# Redesigning a nanobody against plant TOM20

The starting design was a 119-residue nanobody sitting against a mostly helical surface of TOM20, the plant mitochondrial import receptor subunit, with all three CDRs and part of its framework in contact.

Target sequence: MDLQQNDFDHLLLYEHARKTAEAGYAKNPLDADNLTRWGGALLELSQFQTLPEAKKMIEDAVSKLEEALVVNPKKHGTLWSLGKAHTSQAFLIPDCDEAKVYFDKGAEYFQQAVDEVRSLFG

Starting binder: QVQLVESGGGLVQAGGSLRLSCAASGSISDTNRMGWYRQAPGKQRELVAAIVLGYGSFYADSVKGRFTISRDNAKNTVYLQMNSLKPGDTAVYYCNLLSMDGPEFYDYWGQGTQVTVSS

Nothing here was measured: the structures are predictions, and each effect on binding is a computational judgment of the modelled interface. Residues are numbered sequentially along each chain, with no antibody numbering scheme.

The interface centred on target Phe91, near the end of a helix, which was surrounded by binder Asn32, Arg33, Val52, Leu98 and Met100. Binder Arg33 also hydrogen-bonded to the backbone of target Phe91 and Ile93. In the framework, binder Tyr37 and Leu47 engaged target Pro94, while binder Trp109 lay against target Cys96. On one flank, CDR2 Tyr55 nestled among target Ser46, Gln47, Ala54, Ile58 and Leu92. On the other, CDR3 reached target Phe103 and Phe110.

Each mutant was made from, and compared with, the best design up to that point, called the baseline.

## 1. Leu98Arg

Binding-wise, the Leu98Arg mutant was predicted to be improved, and it became the baseline. In CDR3, leucine had rested against target Phe91 and Phe103. Arginine kept the Phe91 contact and added hydrogen bonds to the backbone of target Ala90 and Ile93. Carbonyls at the end of a helix often lack partners, so a long side chain tipped with donors plausibly suited this spot. Nearby, binder Phe105 gained target Ala99 and Lys100, although a few contacts elsewhere were lost.

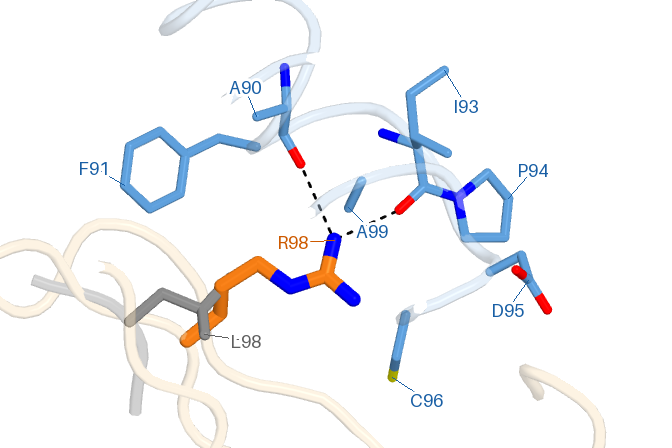
Leu98Arg, with the old side chain in gray, the new one in orange, and target residues including Ala90, Phe91 and Ile93 in blue. Only one of the repeated predictions is pictured each time, with dashes for its possible hydrogen bonds; only those that persist from model to model count as bonds in the text.

## 2. Ser57Thr + Phe58Tyr

Ser57Thr + Phe58Tyr rendered the binder far less potent in predicted binding, and the pair was dropped. In CDR2, Ser57 had made no steady contact, while Phe58 had leaned on target Leu51. The changes added only a methyl and a hydroxyl, yet the mutant could not be placed reliably on the target. The old contacts do not explain so large an effect.

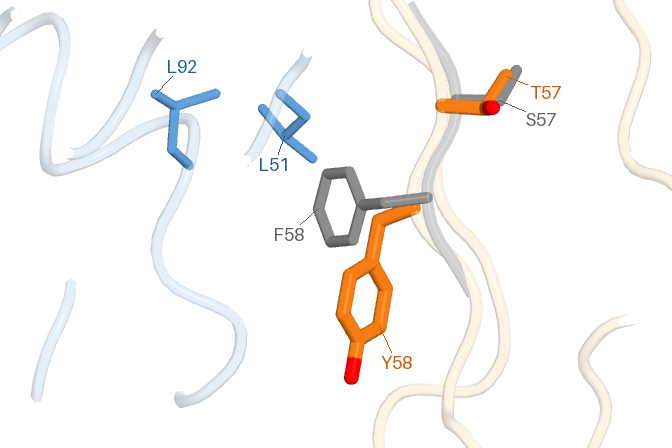
Ser57Thr + Phe58Tyr laid onto the baseline pose, beside target Leu51 and Leu92.

## 3. Arg33Ser + Phe58Arg

The Arg33Ser + Phe58Arg mutant was computed to lose a great deal of affinity, so the baseline stood. No dependable pose emerged. Serine was probably too short to reproduce the bonds from CDR1 Arg33 to the backbone of target Phe91 and Ile93, and arginine at binder position 58 would have put a charge beside hydrophobic target Leu51. Either change could have been responsible.

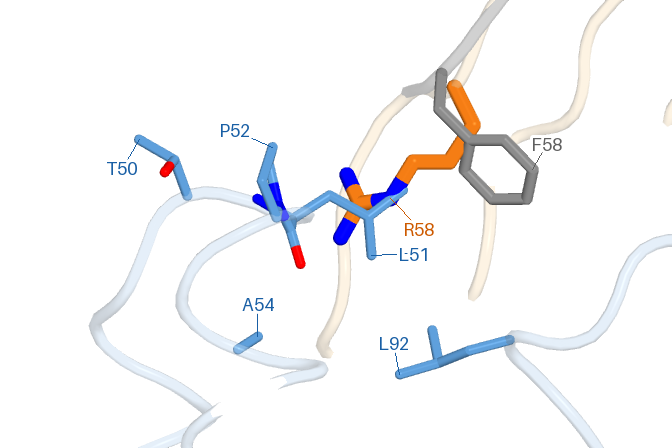
Phe58Arg laid onto the baseline pose, near target Thr50, Leu51 and Leu92.

## 4. Phe105Met

What Phe105Met produced was weaker predicted binding, and the mutant was set aside. The CDR3 ring had touched target Phe91, Ala99, Lys100 and Phe103, whereas the methionine version had no well-defined binding mode. Methionine is hydrophobic too, but more flexible, and in this particular background it may have supported the loop less well.

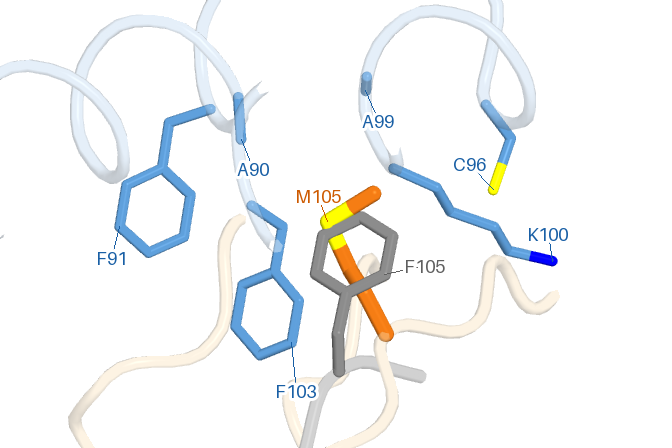
Phe105Met among target Phe91, Ala99, Lys100 and Phe103.

## 5. Gly54Lys + Phe105Ile

Introducing Gly54Lys + Phe105Ile gave a decline in modelled binding, and neither change was kept. CDR2 Gly54 had only grazed target Gln47, while binder Phe105 had covered the patch around target Ala99 and Phe103. The mutant's placement was uncertain. Branched isoleucine may have fitted that patch poorly, but its effect cannot be separated from the lysine's.

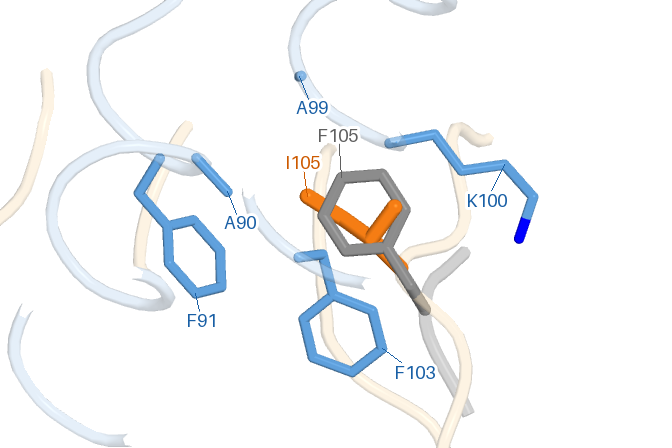
Phe105Ile with target Phe91, Ala99, Lys100 and Phe103.

## 6. Gly54Gln + Phe105Met

In predicted binding, the Gly54Gln + Phe105Met mutant was improved, and both changes entered the baseline. Binder Met105 took over the ring's contacts with target Phe91, Ala99, Lys100 and Phe103. Next to it, binder Glu104 gained a salt bridge to target Lys100, while binder Met100 let go of target Thr87.

Since Phe105Met alone had fared worse, the glutamine evidently mattered in this combination. Yet it only brushed target Gln47, as glycine had, so its own contacts do not show why.

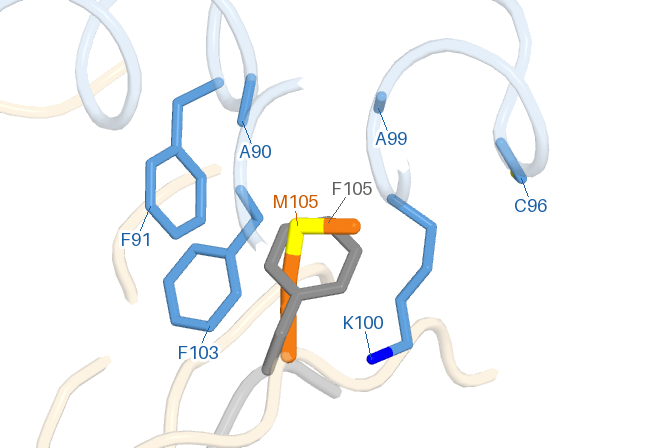
Phe105Met in the double mutant, with target Phe91, Ala99, Lys100 and Phe103.

## 7. Asp30Ser + Gly56Pro

Asp30Ser + Gly56Pro made the nanobody a more potent binder in the prediction, and both were carried forward. CDR1 position 30 had no lasting target contact before or after. In CDR2, proline gained a contact with target loop residue Gln49 that glycine had lacked, although binder Tyr55 lost one with target Ser88. Proline also restricts the backbone and may have helped preorganize CDR2, but it was not tested apart from the serine.

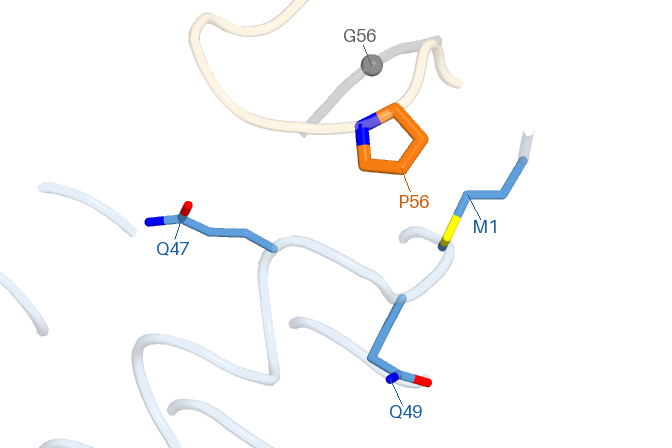
Gly56Pro near target Gln47 and Gln49.

## 8. Pro56Trp

The Pro56Trp mutant was expected to lose much of the baseline's affinity, so proline stayed. With the compact ring against target Gln49 replaced, the complex no longer had a trustworthy pose. Tryptophan both frees the backbone and demands far more room, and either could have unsettled this part of CDR2.

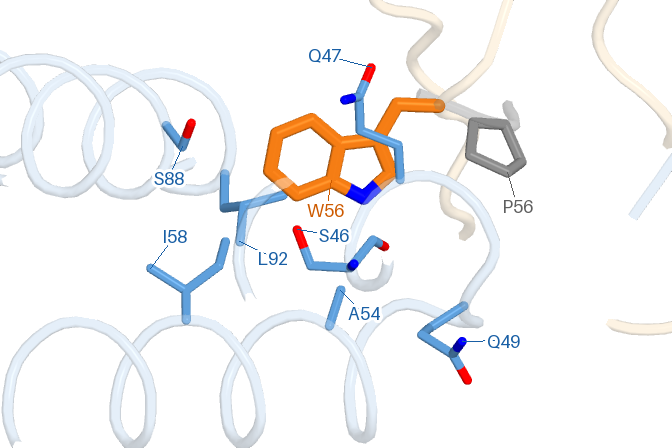
Pro56Trp with target Ser46, Gln47, Gln49 and Leu92.

## 9. Asn32Tyr + Arg98Leu

Asn32Tyr + Arg98Leu produced much weaker computed binding and was rejected. Binder Asn32 had touched target Phe91, and binder Arg98 had by now been bonding to the backbone of target Ala90, Ile93 and Pro94. No convincing pose remained. A leucine side chain cannot make those bonds, which fits the first mutant's result, though the bulky tyrosine may have added to the damage.

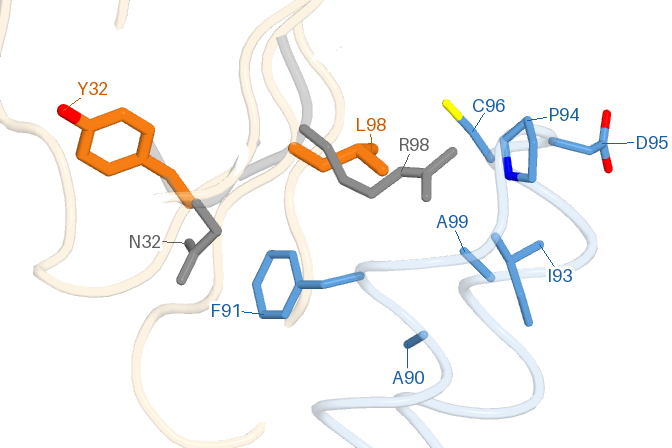
Asn32Tyr + Arg98Leu around target Ala90, Phe91, Ile93 and Pro94.

## 10. Arg33Ile

With Arg33Ile came a steep decline in predicted binding, and the baseline was retained. Binder Arg33 had been hydrogen-bonding to the backbone of target Phe91, and the mutant could not be positioned with any certainty. As a single change, this pointed directly at position 33. Despite the hydrophobic neighbourhood, the site apparently needed arginine's reach and polar tip.

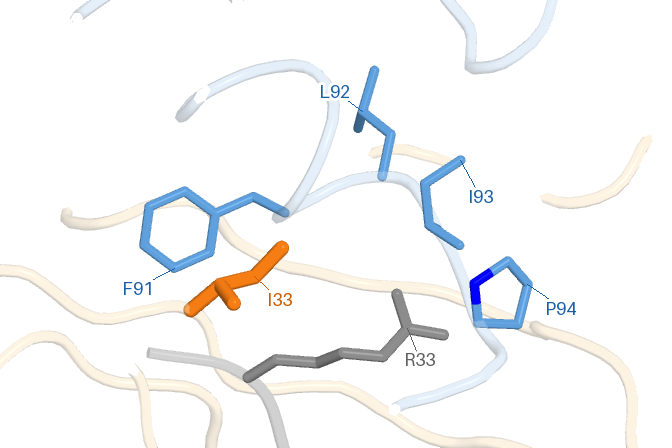
Arg33Ile beside target Phe91, Leu92, Ile93 and Pro94.

## 11. Ser57Thr

As modelled, binding of the Ser57Thr mutant was improved, and it became the baseline. Serine had had no steady partner, and threonine merely skimmed target Thr50, while binder Tyr55 lost its contact with target Ile58. These contacts hardly account for a gain. Threonine's branching may have favored a useful CDR2 shape. The same change had been part of the unsuccessful second mutant, so a poor pair need not condemn both members.

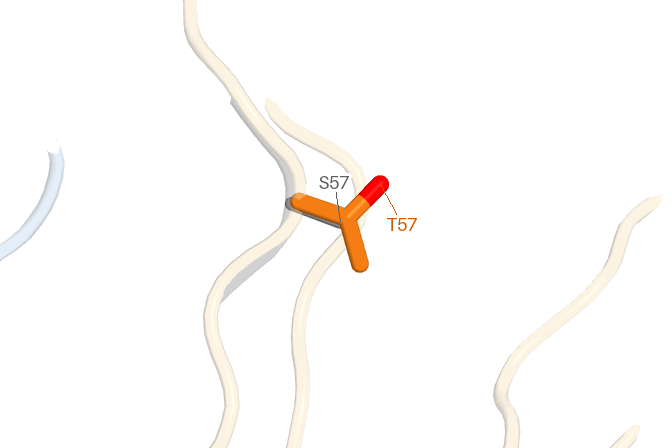
Ser57Thr, with no target residue close enough to be drawn.

## 12. Arg33Val

Arg33Val left the binder far less potent by prediction and was discarded. Arginine had both lain against target Phe91 and bonded to its backbone, and with valine there was no reliable pose. Like isoleucine, valine is branched, nonpolar and without a side-chain donor, which strengthened the inference that the hydrogen bond mattered.

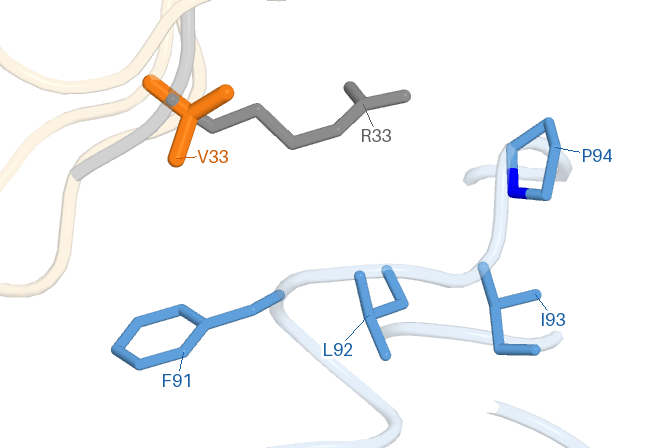
Arg33Val laid onto the baseline pose, by target Phe91, Leu92, Ile93 and Pro94.

## 13. Met100Trp

The Met100Trp mutant was predicted to lose affinity, so methionine remained. This CDR3 residue had touched target Phe91 and Phe103, and tryptophan kept both while also reaching target Thr87 and Phe110. However, binder Glu104 now sat close to target Asp104. Repulsion between the two carboxylates may have outweighed the broader packing.

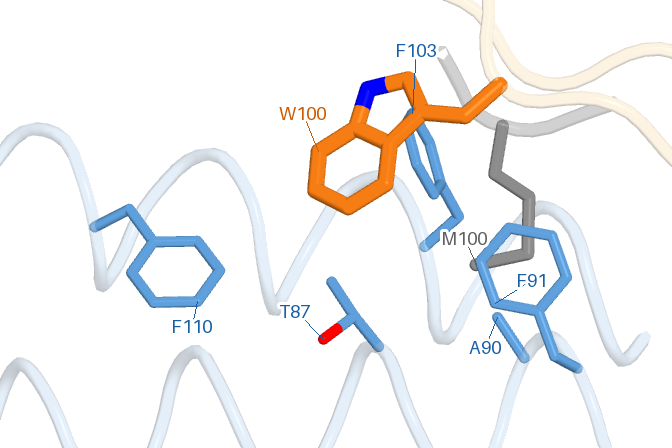
Met100Trp among target Thr87, Phe91, Phe103 and Phe110.

## 14. Phe58Gln + Arg98Tyr

What Phe58Gln + Arg98Tyr yielded was far weaker modelled binding, and it was not adopted. The binder shifted on the target. Its Gln58 still touched target Leu51 and added packing and a backbone hydrogen bond at target Leu92. Its Tyr98 lay against target Phe91 and Phe103, without arginine's bonds to the backbone of target Ala90, Ile93 and Pro94.

The salt bridge from binder Glu104 to target Lys100 also disappeared, as did the contact between binder Pro56 and target Gln49. Loss of the arginine anchor is a likely cause, though the pair does not isolate it.

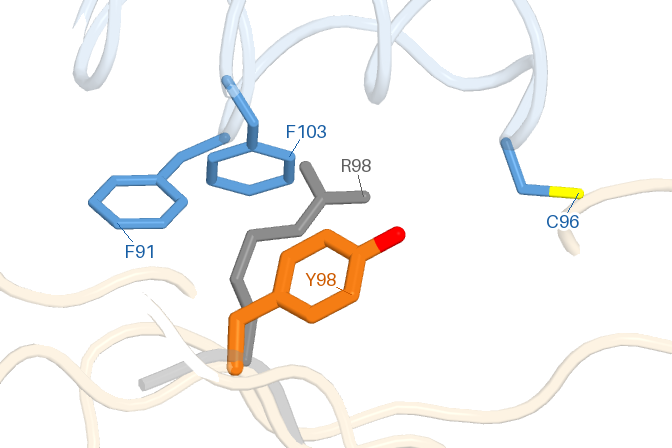
Arg98Tyr, with the old binder laid onto the new pose, near target Phe91, Cys96 and Phe103.

## 15. Asn32Leu + Phe58Tyr

Introducing Asn32Leu + Phe58Tyr brought an improvement in computed binding, and both joined the baseline. Each position kept its partner, with binder Leu32 on target Phe91 and binder Tyr58 on target Leu51. Binder Leu53 picked up target Phe91 as binder Met100 released it, and binder Tyr55 regained target Ile58.

Leucine plausibly matched an aromatic face better than asparagine had, but the credit belongs to the pair. Both changes from the second mutant were now in the baseline, which suggests that their effect depended on the surrounding sequence.

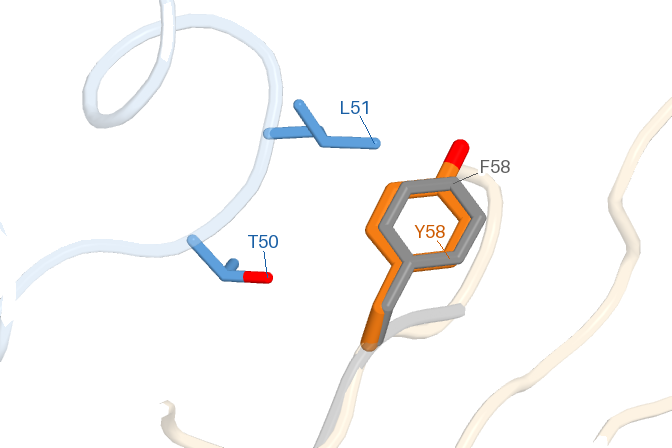
Phe58Tyr next to target Thr50 and Leu51.

## 16. Pro103Trp

Binding-wise, the Pro103Trp mutant was predicted to be essentially unchanged, and proline was kept. The CDR3 proline had only glanced off target Phe103, whereas tryptophan settled against target Ala107. A contact with so small a side chain apparently offered little net benefit.

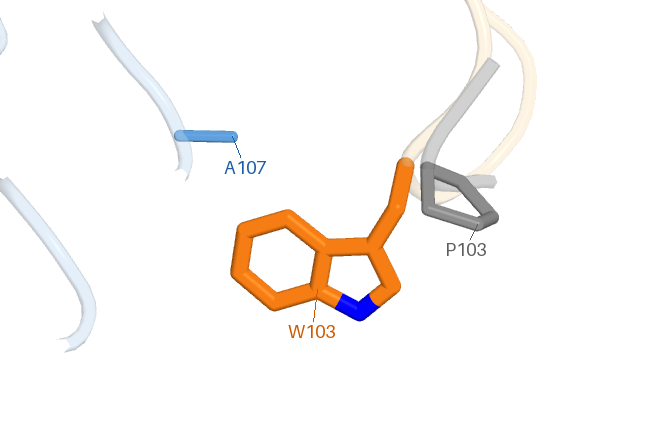
Pro103Trp beside target Ala107.

## 17. Val52Ile + Tyr55Arg

Val52Ile + Tyr55Arg rendered the binder much less potent in the model, and the baseline held. Binder Val52 had sat against target Phe91 and Leu92. Binder Tyr55 had hydrogen-bonded to target Ser46 and Ser88 while fitting among target Gln47, Ala54, Ile58 and Leu92. The mutant had no credible pose. Charged, flexible arginine was probably a poor substitute in that partly hydrophobic pocket, although crowding from isoleucine cannot be excluded.

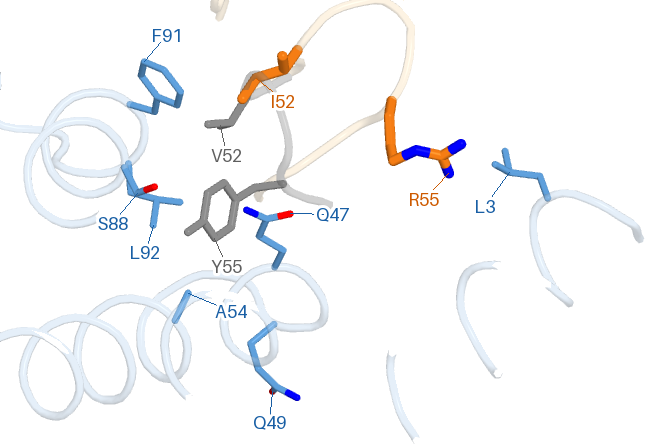
Val52Ile + Tyr55Arg laid onto the baseline pose, with target Gln47, Ala54, Ser88, Phe91 and Leu92.

## 18. Met100Leu + Met105Ile

The Met100Leu + Met105Ile mutant was computed to suffer a large loss of affinity and was dropped. Locally little changed, as binder Leu100 still met target Phe103 and binder Ile105 still met target Ala99, Lys100 and Phe103. Elsewhere, binder Arg33 lost its bond to target Phe91, binder Leu47 left target Pro94, and binder Glu104 lost its salt bridge to target Lys100. The branched side chains may have seated CDR3 differently, with effects that spread across the interface.

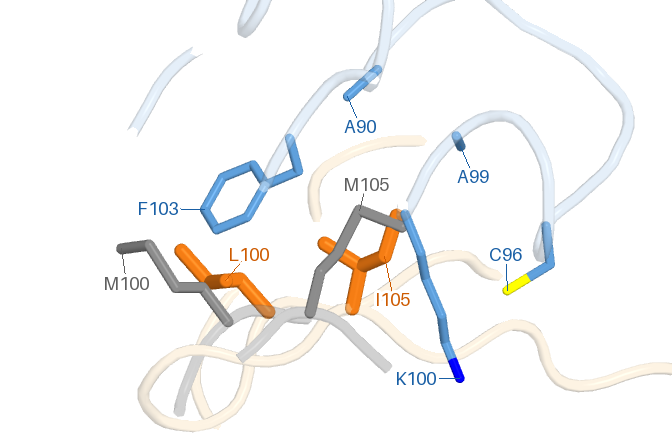
Met100Leu + Met105Ile with target Ala99, Lys100 and Phe103.

## The best design

The best design was mutant 15, predicted to bind far better than the start. It carried Asp30Ser + Asn32Leu + Gly54Gln + Gly56Pro + Ser57Thr + Phe58Tyr + Leu98Arg + Phe105Met, and its interface was modelled with confidence.

Final binder: QVQLVESGGGLVQAGGSLRLSCAASGSISSTLRMGWYRQAPGKQRELVAAIVLQYPTYYADSVKGRFTISRDNAKNTVYLQMNSLKPGDTAVYYCNLRSMDGPEMYDYWGQGTQVTVSS

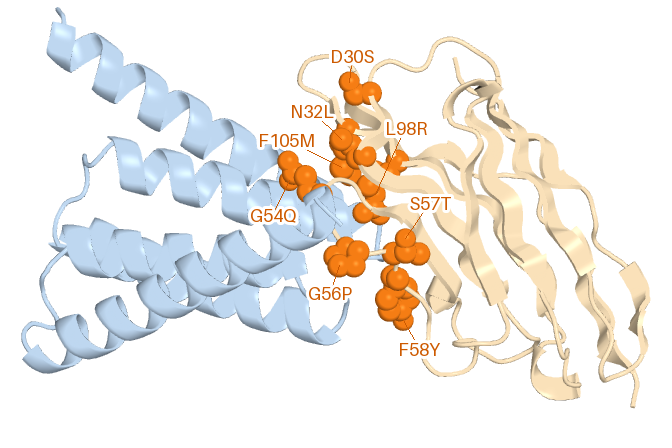
The whole final complex, with the target in pale blue, the binder in pale orange, and side chains that differ from the start as orange spheres.

## What this target wants

The predictions favor hydrogen bonds to the target backbone from Ala90 to Pro94, supplied by arginines at binder positions 33 and 98 and by framework Tyr37. Around those bonds they favor nonpolar cover for target Phe91, here from binder Leu32, Val52 and Leu53.

In CDR2, the preferred arrangement has Tyr55 bridging target Ser46 and Ser88, a compact Pro56 against target Phe48 and Gln49, threonine at binder position 57, and an aromatic ring at 58 on target Leu51. In CDR3, it has unbranched methionines at 100 and 105 against target Phe103, with binder Glu104 paired to target Lys100. Binder Met105 was favored only together with Gln54.

The predictions argue against replacing either arginine with a side chain that mainly offers packing, and against tryptophan at binder position 56 or 100. On the weaker evidence of paired changes, they also disfavor arginine at binder position 55 or 58 and isoleucine at 105.